Changing a minibinder against a nucleotidyltransferase-like protein

The target is a nucleotidyltransferase-like protein from Sphingobacteriaceae: MNIVFDEDTGLLVVGEHRLALDKFEEIFAHNEHRRYIFERFGKLLEIFKQISCSHIYVDGSFVTKKPRPNDIDVCWHKDEDREKRNIQLETLFKICPELILLNDAGNRKLIQDQFCADVFPANTTEGASGLMFKDFFQRDKNTNQAKGIIIIDLP

The starting minibinder is: MKKEVEKIIKKFLSKYGDKIIDISYSSDFDDADSSGGSEEGRRLISIYRRLLPLFRAEEKKEERRKKK

Co-folded model of the target and the binder:
Amino acid sequence: MNIVFDEDTGLLVVGEHRLALDKFEEIFAHNEHRRYIFERFGKLLEIFKQISCSHIYVDGSFVTKKPRPNDIDVCWHKDEDREKRNIQLETLFKICPELILLNDAGNRKLIQDQFCADVFPANTTEGASGLMFKDFFQRDKNTNQAKGIIIIDLP
Amino acid sequence: MKKEVEKIIKKFLSKYGDKIIDISYSSDFDDADSSGGSEEGRRLISIYRRLLPLFRAEEKKEERRKKK
Repeated sequence: MNIVFDEDTGLLVVGEHRLALDKFEEIFAHNEHRRYIFERFGKLLEIFKQISCSHIYVDGSFVTKKPRPNDIDVCWHKDEDREKRNIQLETLFKICPELILLNDAGNRKLIQDQFCADVFPANTTEGASGLMFKDFFQRDKNTNQAKGIIIIDLP
Repeated sequence: MKKEVEKIIKKFLSKYGDKIIDISYSSDFDDADSSGGSEEGRRLISIYRRLLPLFRAEEKKEERRKKK
């Protein structure tokens, strides 16, 4: 393993840890429970690939030592070019419109049921904190300490 | 038809897609019809929600035929 956890907290050491998807699977999908989540997460990855998402961020209990996390927490990167981003959103509406409007509890539940995932836009501001979600999730909600996050580049 | 709805959505998302995403993830907008969000933001989300069921039905049909 070339990923480091803080032994006292079980959280990723601070920083962005870039991994290929197959290495991510090797490290984190190591038991039957986690493989179930990873397989459903794989369906979500196909959606991100179809919208030409360049990379995602993965955080939460799935990227800790916890044996049985409930789901996987994912932030997807919106293209910074407005015209390409409009195409991303247009395509996303056709294939998974629930991801555009996740403030609807029904949409969030559908995404969790379908993909075992909780999804956020990486480069959108979280209103209360003023941080982009990719930065907001590099803080542990229980202790307020900085923690690491995983980045996976998509083809 | 479905194609006409797609044209309307394309124009709508081209103008307002970023705003819809930003509003959707605002902490002031959780379960917050009573608290926050601009009237314009609520109107935009309302429009989006009215168009969504048309695509959910089509999406379920494509899923069943599925899978190429």

All structures and outcomes here come from prediction, not measurement, and real binding may differ.

The first round makes Y48R and F55L, and computed binding goes down. In the binder's second helix, Tyr48 lies against the target's Phe93, Ile100 and Leu101 and hydrogen bonds to the backbone of Pro97, while Phe55 also rests on Phe93. The variant cannot be placed reliably. Putting a charge into this greasy patch is a plausible cause, though a second ring is lost too.

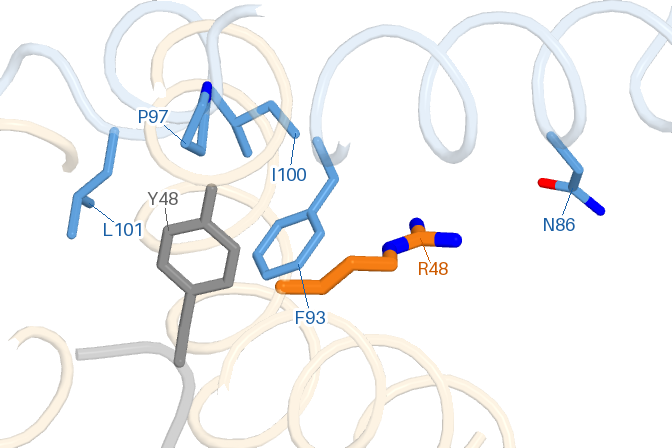
Y48R, laid onto the earlier design's pose, with the old side chain gray, the new one orange and the target's Phe93, Pro97, Ile100 and Leu101 blue. In every panel, a dashed line is a polar contact in that particular model; the discussion ignores those that don't recur across predictions.

With L13P and D22S, the modelled interface deteriorates. Both sit in the binder's first helix, where Leu13 contacts the target's Phe93 and Asp22 forms a salt bridge with the target's Lys78. No dependable pose emerges, but proline tends to break helices and serine cannot keep the charge pair, so either could contribute.

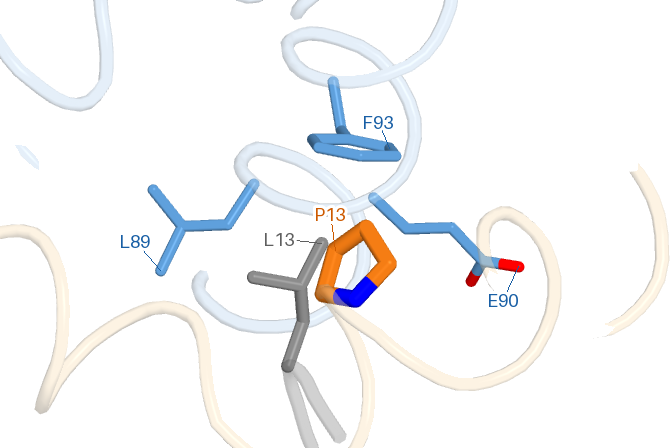
L13P beside the target's Leu89, Glu90 and Phe93.

Next come I20Q and E59D, which lower computed binding. The binder's Ile20 only grazes the target's Ile100, and Glu59, in the second helix, has no lasting partner. With the variant's position uncertain, the contacts explain little, although glutamine is more polar than isoleucine and aspartate is less comfortable in a helix than glutamate.

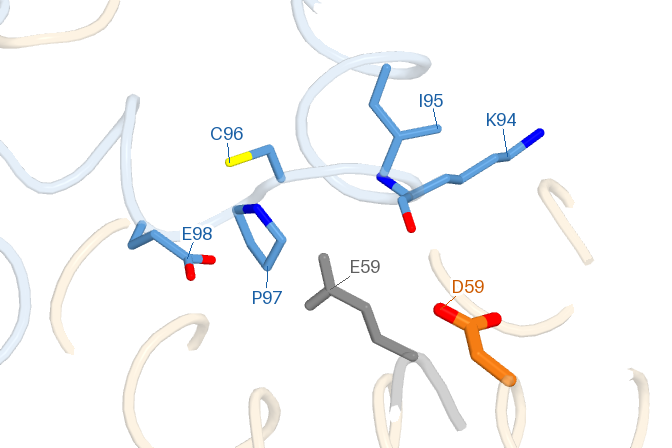
E59D near the target's Lys94, Pro97 and Glu98.

Round four pairs L13S with Y48F, and computed binding falls. Serine removes most of the side chain that met the target's Phe93, while phenylalanine keeps the binder's ring at 48 but lacks the hydroxyl that reached the target's backbone. The prediction settles on no clear arrangement, and the two losses cannot be separated.

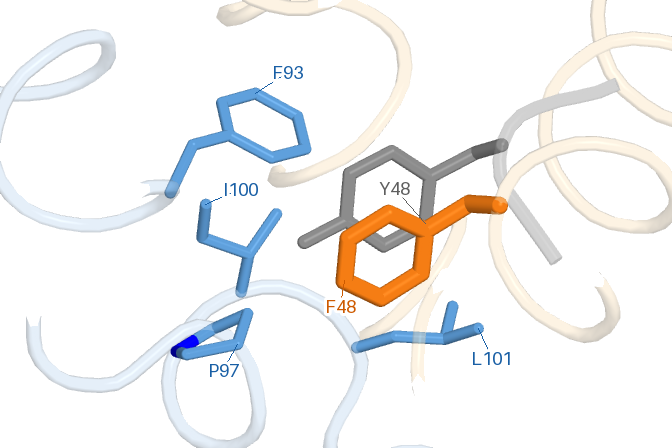
Y48F among the target's Phe93, Pro97, Ile100 and Leu101.

When Y48F is combined with I9Y, the modelled interface again deteriorates. The binder's Ile9, in the first helix, is another neighbor of the target's Phe93, and a tyrosine could crowd that spot. There is no trustworthy pose to check this against, and the missing hydroxyl at 48 remains a possible cause.

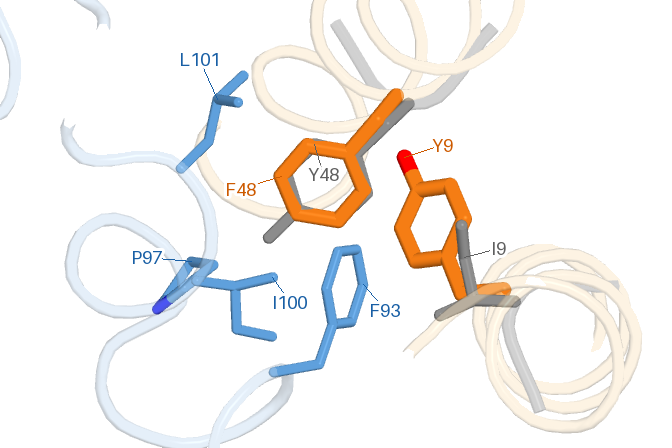
Y48F, made together with I9Y, facing the target's Phe93, Pro97, Ile100 and Leu101.

D18Y and I45L together bring computed binding down. The binder's Asp18, in the first helix, makes a salt bridge with the target's Arg85, and Ile45, in the second, touches the target's Leu101. The variant has no well-defined placement. Trading a small acid for a large neutral ring is the more drastic change, but it is not tested alone.

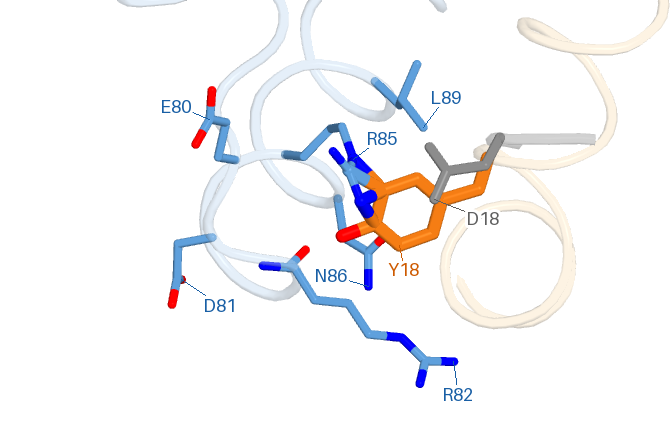
D18Y near the target's Arg82, Arg85, Asn86 and Leu89.

Round seven tries D18W with F55L, and the modelled interface gets worse, leaving the binder's position in doubt. Tryptophan cannot form the salt bridge to the target's Arg85 either, and leucine offers the target's Phe93 less surface than a ring does. Both changes could plausibly cost something.

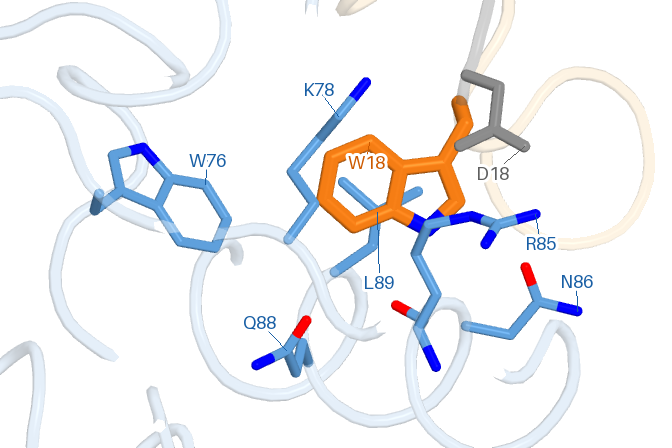
D18W near the target's Lys78, Arg85, Gln88 and Leu89.

After R49M and R56L, computed binding is lower. In the binder's second helix, Arg49 leans on the target's Leu101 and Arg56 pairs with the target's Glu98. No convincing complex results, perhaps because two positive charges vanish beside an acidic stretch of the target. The starting design is still the running best.

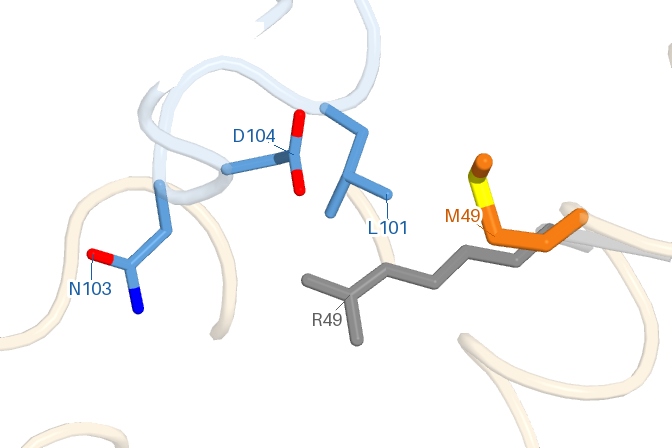
R49M beside the target's Leu101, Asn103 and Asp104.

Round nine introduces I20L and F29K, and computed binding goes up. The binder's Leu20 now sits properly against the target's Ile100, which isoleucine only brushed. In the binder's loop, Phe29 had touched the target's Asn103, whereas Lys29 finds no regular partner, and Arg49 also leaves the target's Leu101. A better fit at 20 may outweigh those losses, or lysine may simply suit an exposed loop. Both changes are carried forward.

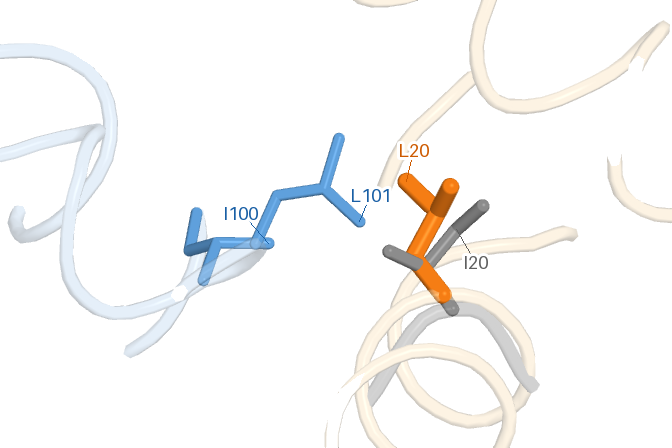
I20L next to the target's Ile100 and Leu101.

The modelled interface improves with Y25F and L52V. At the end of the binder's first helix, Phe25 keeps the tyrosine's contacts with the target's Leu102, Phe120, Pro121 and Phe133. It gives up a hydrogen bond to the backbone of the target's Leu99, and its own backbone gains one to the target's Gly127. The smaller Val52, in the second helix, still reaches the target's Phe93 and Pro97, and the binder's Leu51 now joins it on Phe93. The helices may be settling more snugly, though neither change can claim that alone. This becomes the running best.

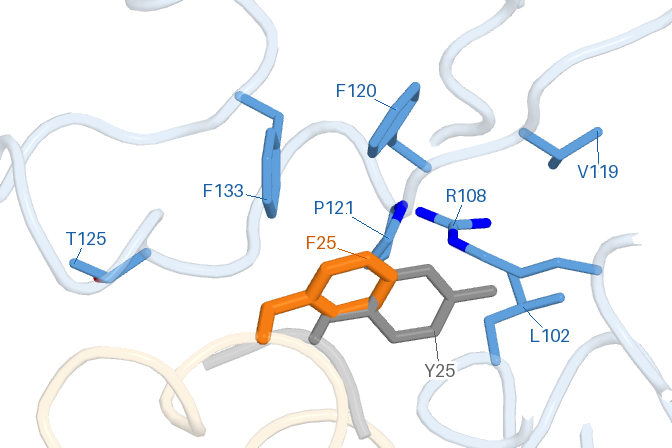
Y25F among the target's Leu102, Phe120, Pro121 and Phe133.

Then L13Y and R49M are tried, and computed binding drops sharply. In the running best, the binder's Leu13 touches the target's Glu90 and Phe93, and Arg49 forms a salt bridge with the target's Asp104. The variant cannot be positioned with any certainty. Methionine forfeits the charge pair, and tyrosine brings bulk and a hydroxyl to a largely nonpolar spot, so both are suspects.

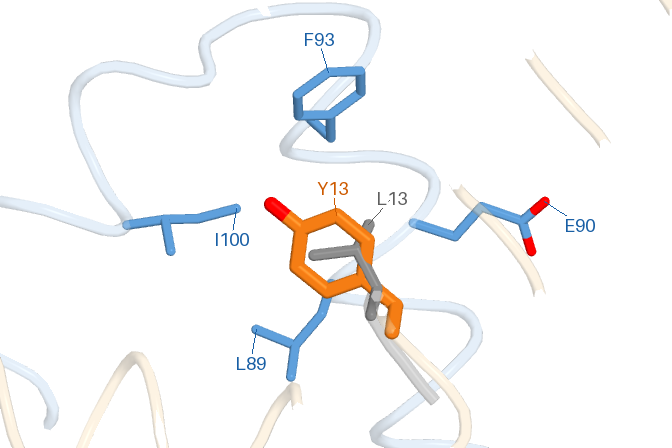
L13Y beside the target's Leu89, Glu90, Phe93 and Ile100.

I9V with S14E leaves computed binding about level. The binder's Val9 still meets the target's Phe93. Further along the helix, Glu14 keeps a backbone hydrogen bond to the target's Arg82 and adds contact with Asn86, but comes close to the like charge of the target's Glu90. Gain and repulsion may cancel, and neither change is kept.

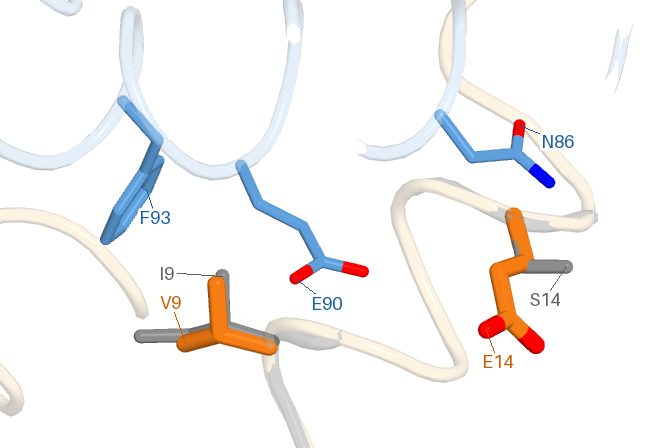
S14E and I9V with the target's Asn86, Glu90 and Phe93.

Round thirteen makes G17K and D18E, and the modelled interface deteriorates badly, with no credible pose left. The binder's Gly17 just skims the target's Leu89, so there may be little room for a lysine. Glutamate keeps the charge that Asp18 offers the target's Arg85, but its extra length could spoil the geometry.

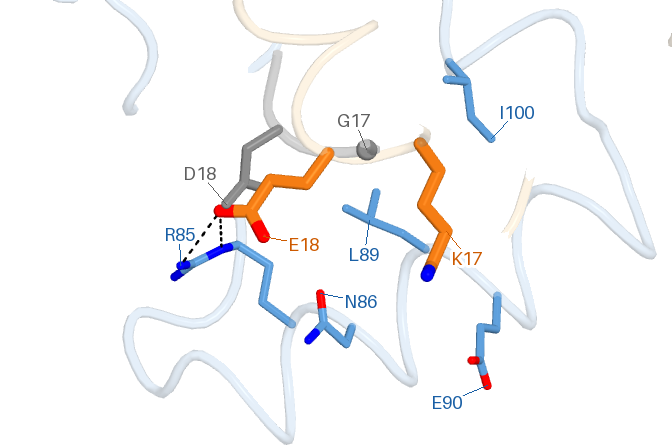
D18E and G17K near the target's Arg85, Asn86, Leu89 and Glu90.

S14E returns alongside F25L, and computed binding hardly moves. The binder's Glu14 retains the backbone bond to the target's Arg82. Leu25 reaches the same hydrophobic target residues as phenylalanine and preserves the backbone bond to Gly127, which suggests that this pocket wants nonpolar bulk and need not have a ring. The running best stays.

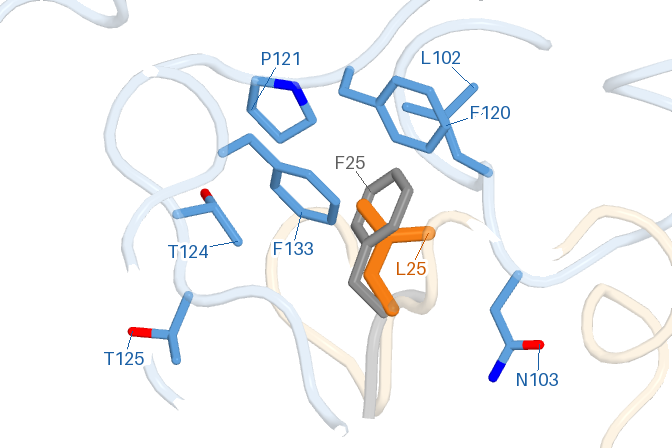
F25L among the target's Leu102, Phe120, Pro121 and Phe133.

With D22E and S24Q, computed binding rises. The binder's Ser24 already hydrogen bonds to the target's backbone at Leu102 and Asn103. The longer Gln24 keeps those bonds, adds the backbone of Ile100 and lies along Leu101, an amide being well suited to an exposed stretch of main chain. Glu22, like the aspartate before it, makes only glancing contact with the target. The binder's Leu13 gains the target's Leu89, while Leu20 and Ile21 let go of the target's Ile100. The contacts point to glutamine, without isolating it, and both changes join the running best.

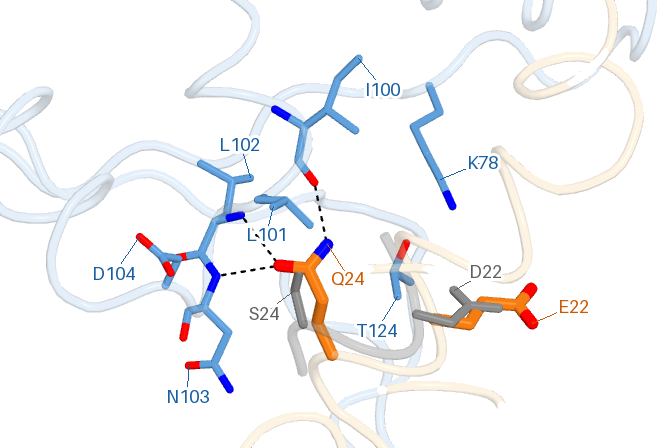
S24Q and D22E with the target's Lys78, Ile100, Leu101, Leu102, Asn103 and Thr124.

E6A and R49K follow, and the modelled interface is essentially unchanged. The binder's Glu6, early in the first helix, scarcely reaches the target's Lys94, so alanine has little to lose. Lys49 reproduces both the arginine's contact with the target's Leu101 and its salt bridge to Asp104, suggesting that either base will serve. The pair is not retained.

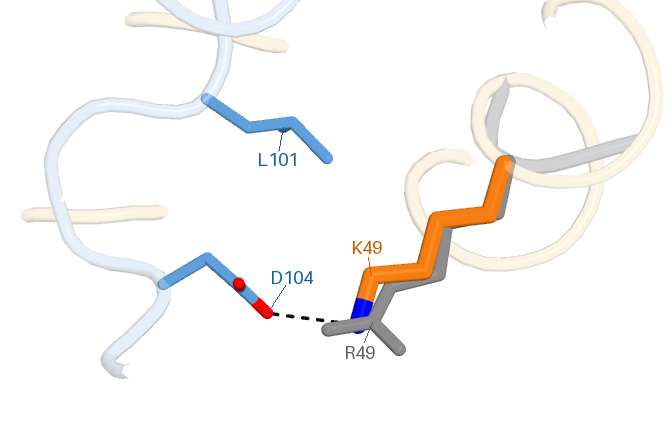
R49K beside the target's Leu101 and Asp104.

Round seventeen combines Q24F and F25H, and computed binding goes down. The binder's Phe24 loses the glutamine's hydrogen bonds and takes up contacts with the target's Leu102, Phe120 and Phe133, formerly partners of Phe25. The more polar His25 shifts toward the target's loop from Thr125 to Gly127, while still touching Phe133. The pocket still holds a ring, so the lost hydrogen bonds are a likely cost.

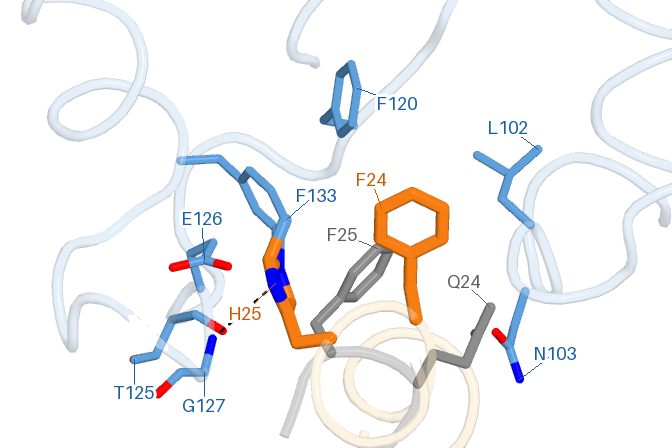
F25H and Q24F with the target's Leu102, Phe120, Thr125, Gly127 and Phe133.

L13F together with Y48F holds computed binding roughly steady, and neither is adopted. The binder's Phe13 keeps the leucine's partners and extends to the target's Ile100. Phe48 stays in its hydrophobic patch without the hydrogen bond to the target's Pro97, and the binder's Ser14 loses its bond to the target's Asn86. The hydroxyl at 48 therefore looks dispensable here. The declines in rounds four and five may owe more to L13S and I9Y, although the surrounding design has since changed.

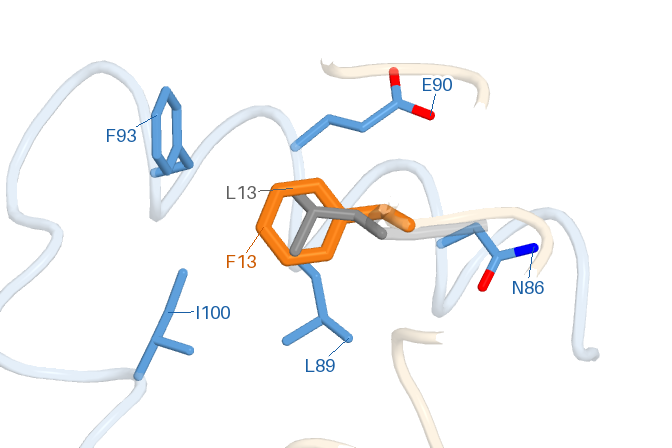
L13F against the target's Leu89, Glu90, Phe93 and Ile100.

For D18N and E22D, the modelled interface comes out much the same. The binder's Asn18 still lies against the target's Arg85 but exchanges that salt bridge for a hydrogen bond to the target's Lys78. Asp22 forms a salt bridge with Lys78 and hydrogen bonds to the target's Thr124. One charge pair seems to stand in for another, and the running best is kept.

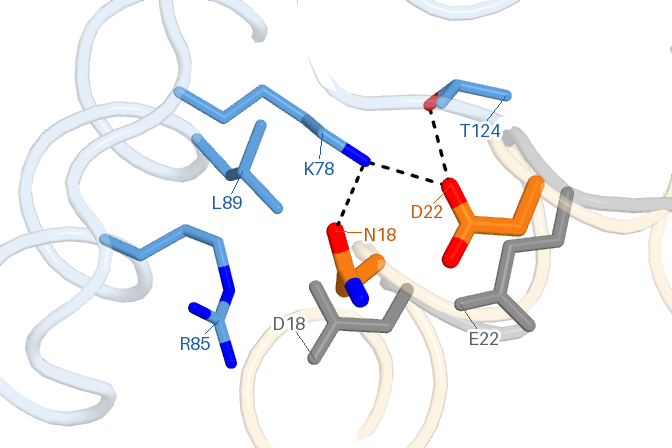
D18N and E22D with the target's Lys78, Arg85 and Thr124.

The best design overall is the one from round fifteen, carrying I20L, D22E, S24Q, Y25F, F29K and L52V. Its computed binding is far above that of the start, and its interface is predicted with confidence: MKKEVEKIIKKFLSKYGDKLIEIQFSSDKDDADSSGGSEEGRRLISIYRRLVPLFRAEEKKEERRKKK

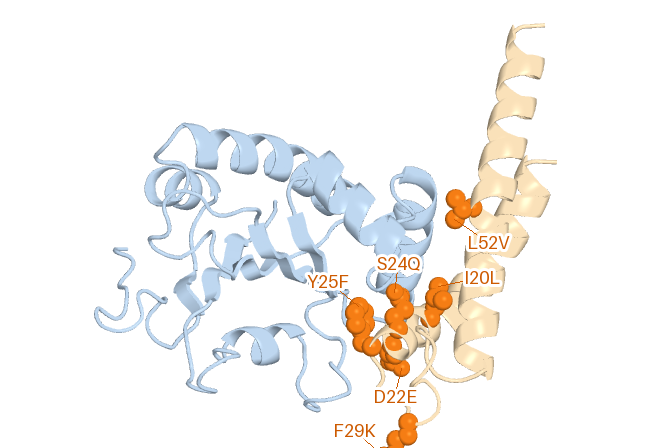
The whole final complex, with the target pale blue, the binder pale orange and the side chains that differ from the start as orange spheres.

The predictions favor a binder that covers two hydrophobic areas of this target. One, centered on the target's Phe93 and including Leu89, Pro97, Ile100 and Leu101, is met by the binder's Ile9, Leu13, Ile21, Ile45, Tyr48, Leu51, Val52 and Phe55. Nonpolar side chains suit these positions, with valine tolerated at 9 and phenylalanine tolerated at 13 and 48 together. The other, formed by the target's Leu102, Phe120, Pro121 and Phe133, takes phenylalanine or leucine at binder position 25. Beside it, the predictions favor glutamine at 24, bonding to the target's backbone from Ile100 to Asn103.

At the edges, they favor arginine or lysine at binder position 49, facing the target's Asp104, and a short polar residue at 18, facing the target's Arg85: aspartate, or asparagine when 22 is aspartate. Every round changed two residues, so the cautions are provisional. The modelled interface fared worse in variants with proline, serine or tyrosine at binder position 13, tyrosine at 9, lysine at 17, longer or bulkier residues at 18, glutamine at 20, arginine at 48, methionine at 49, leucine at 55, or phenylalanine at 24 paired with histidine at 25.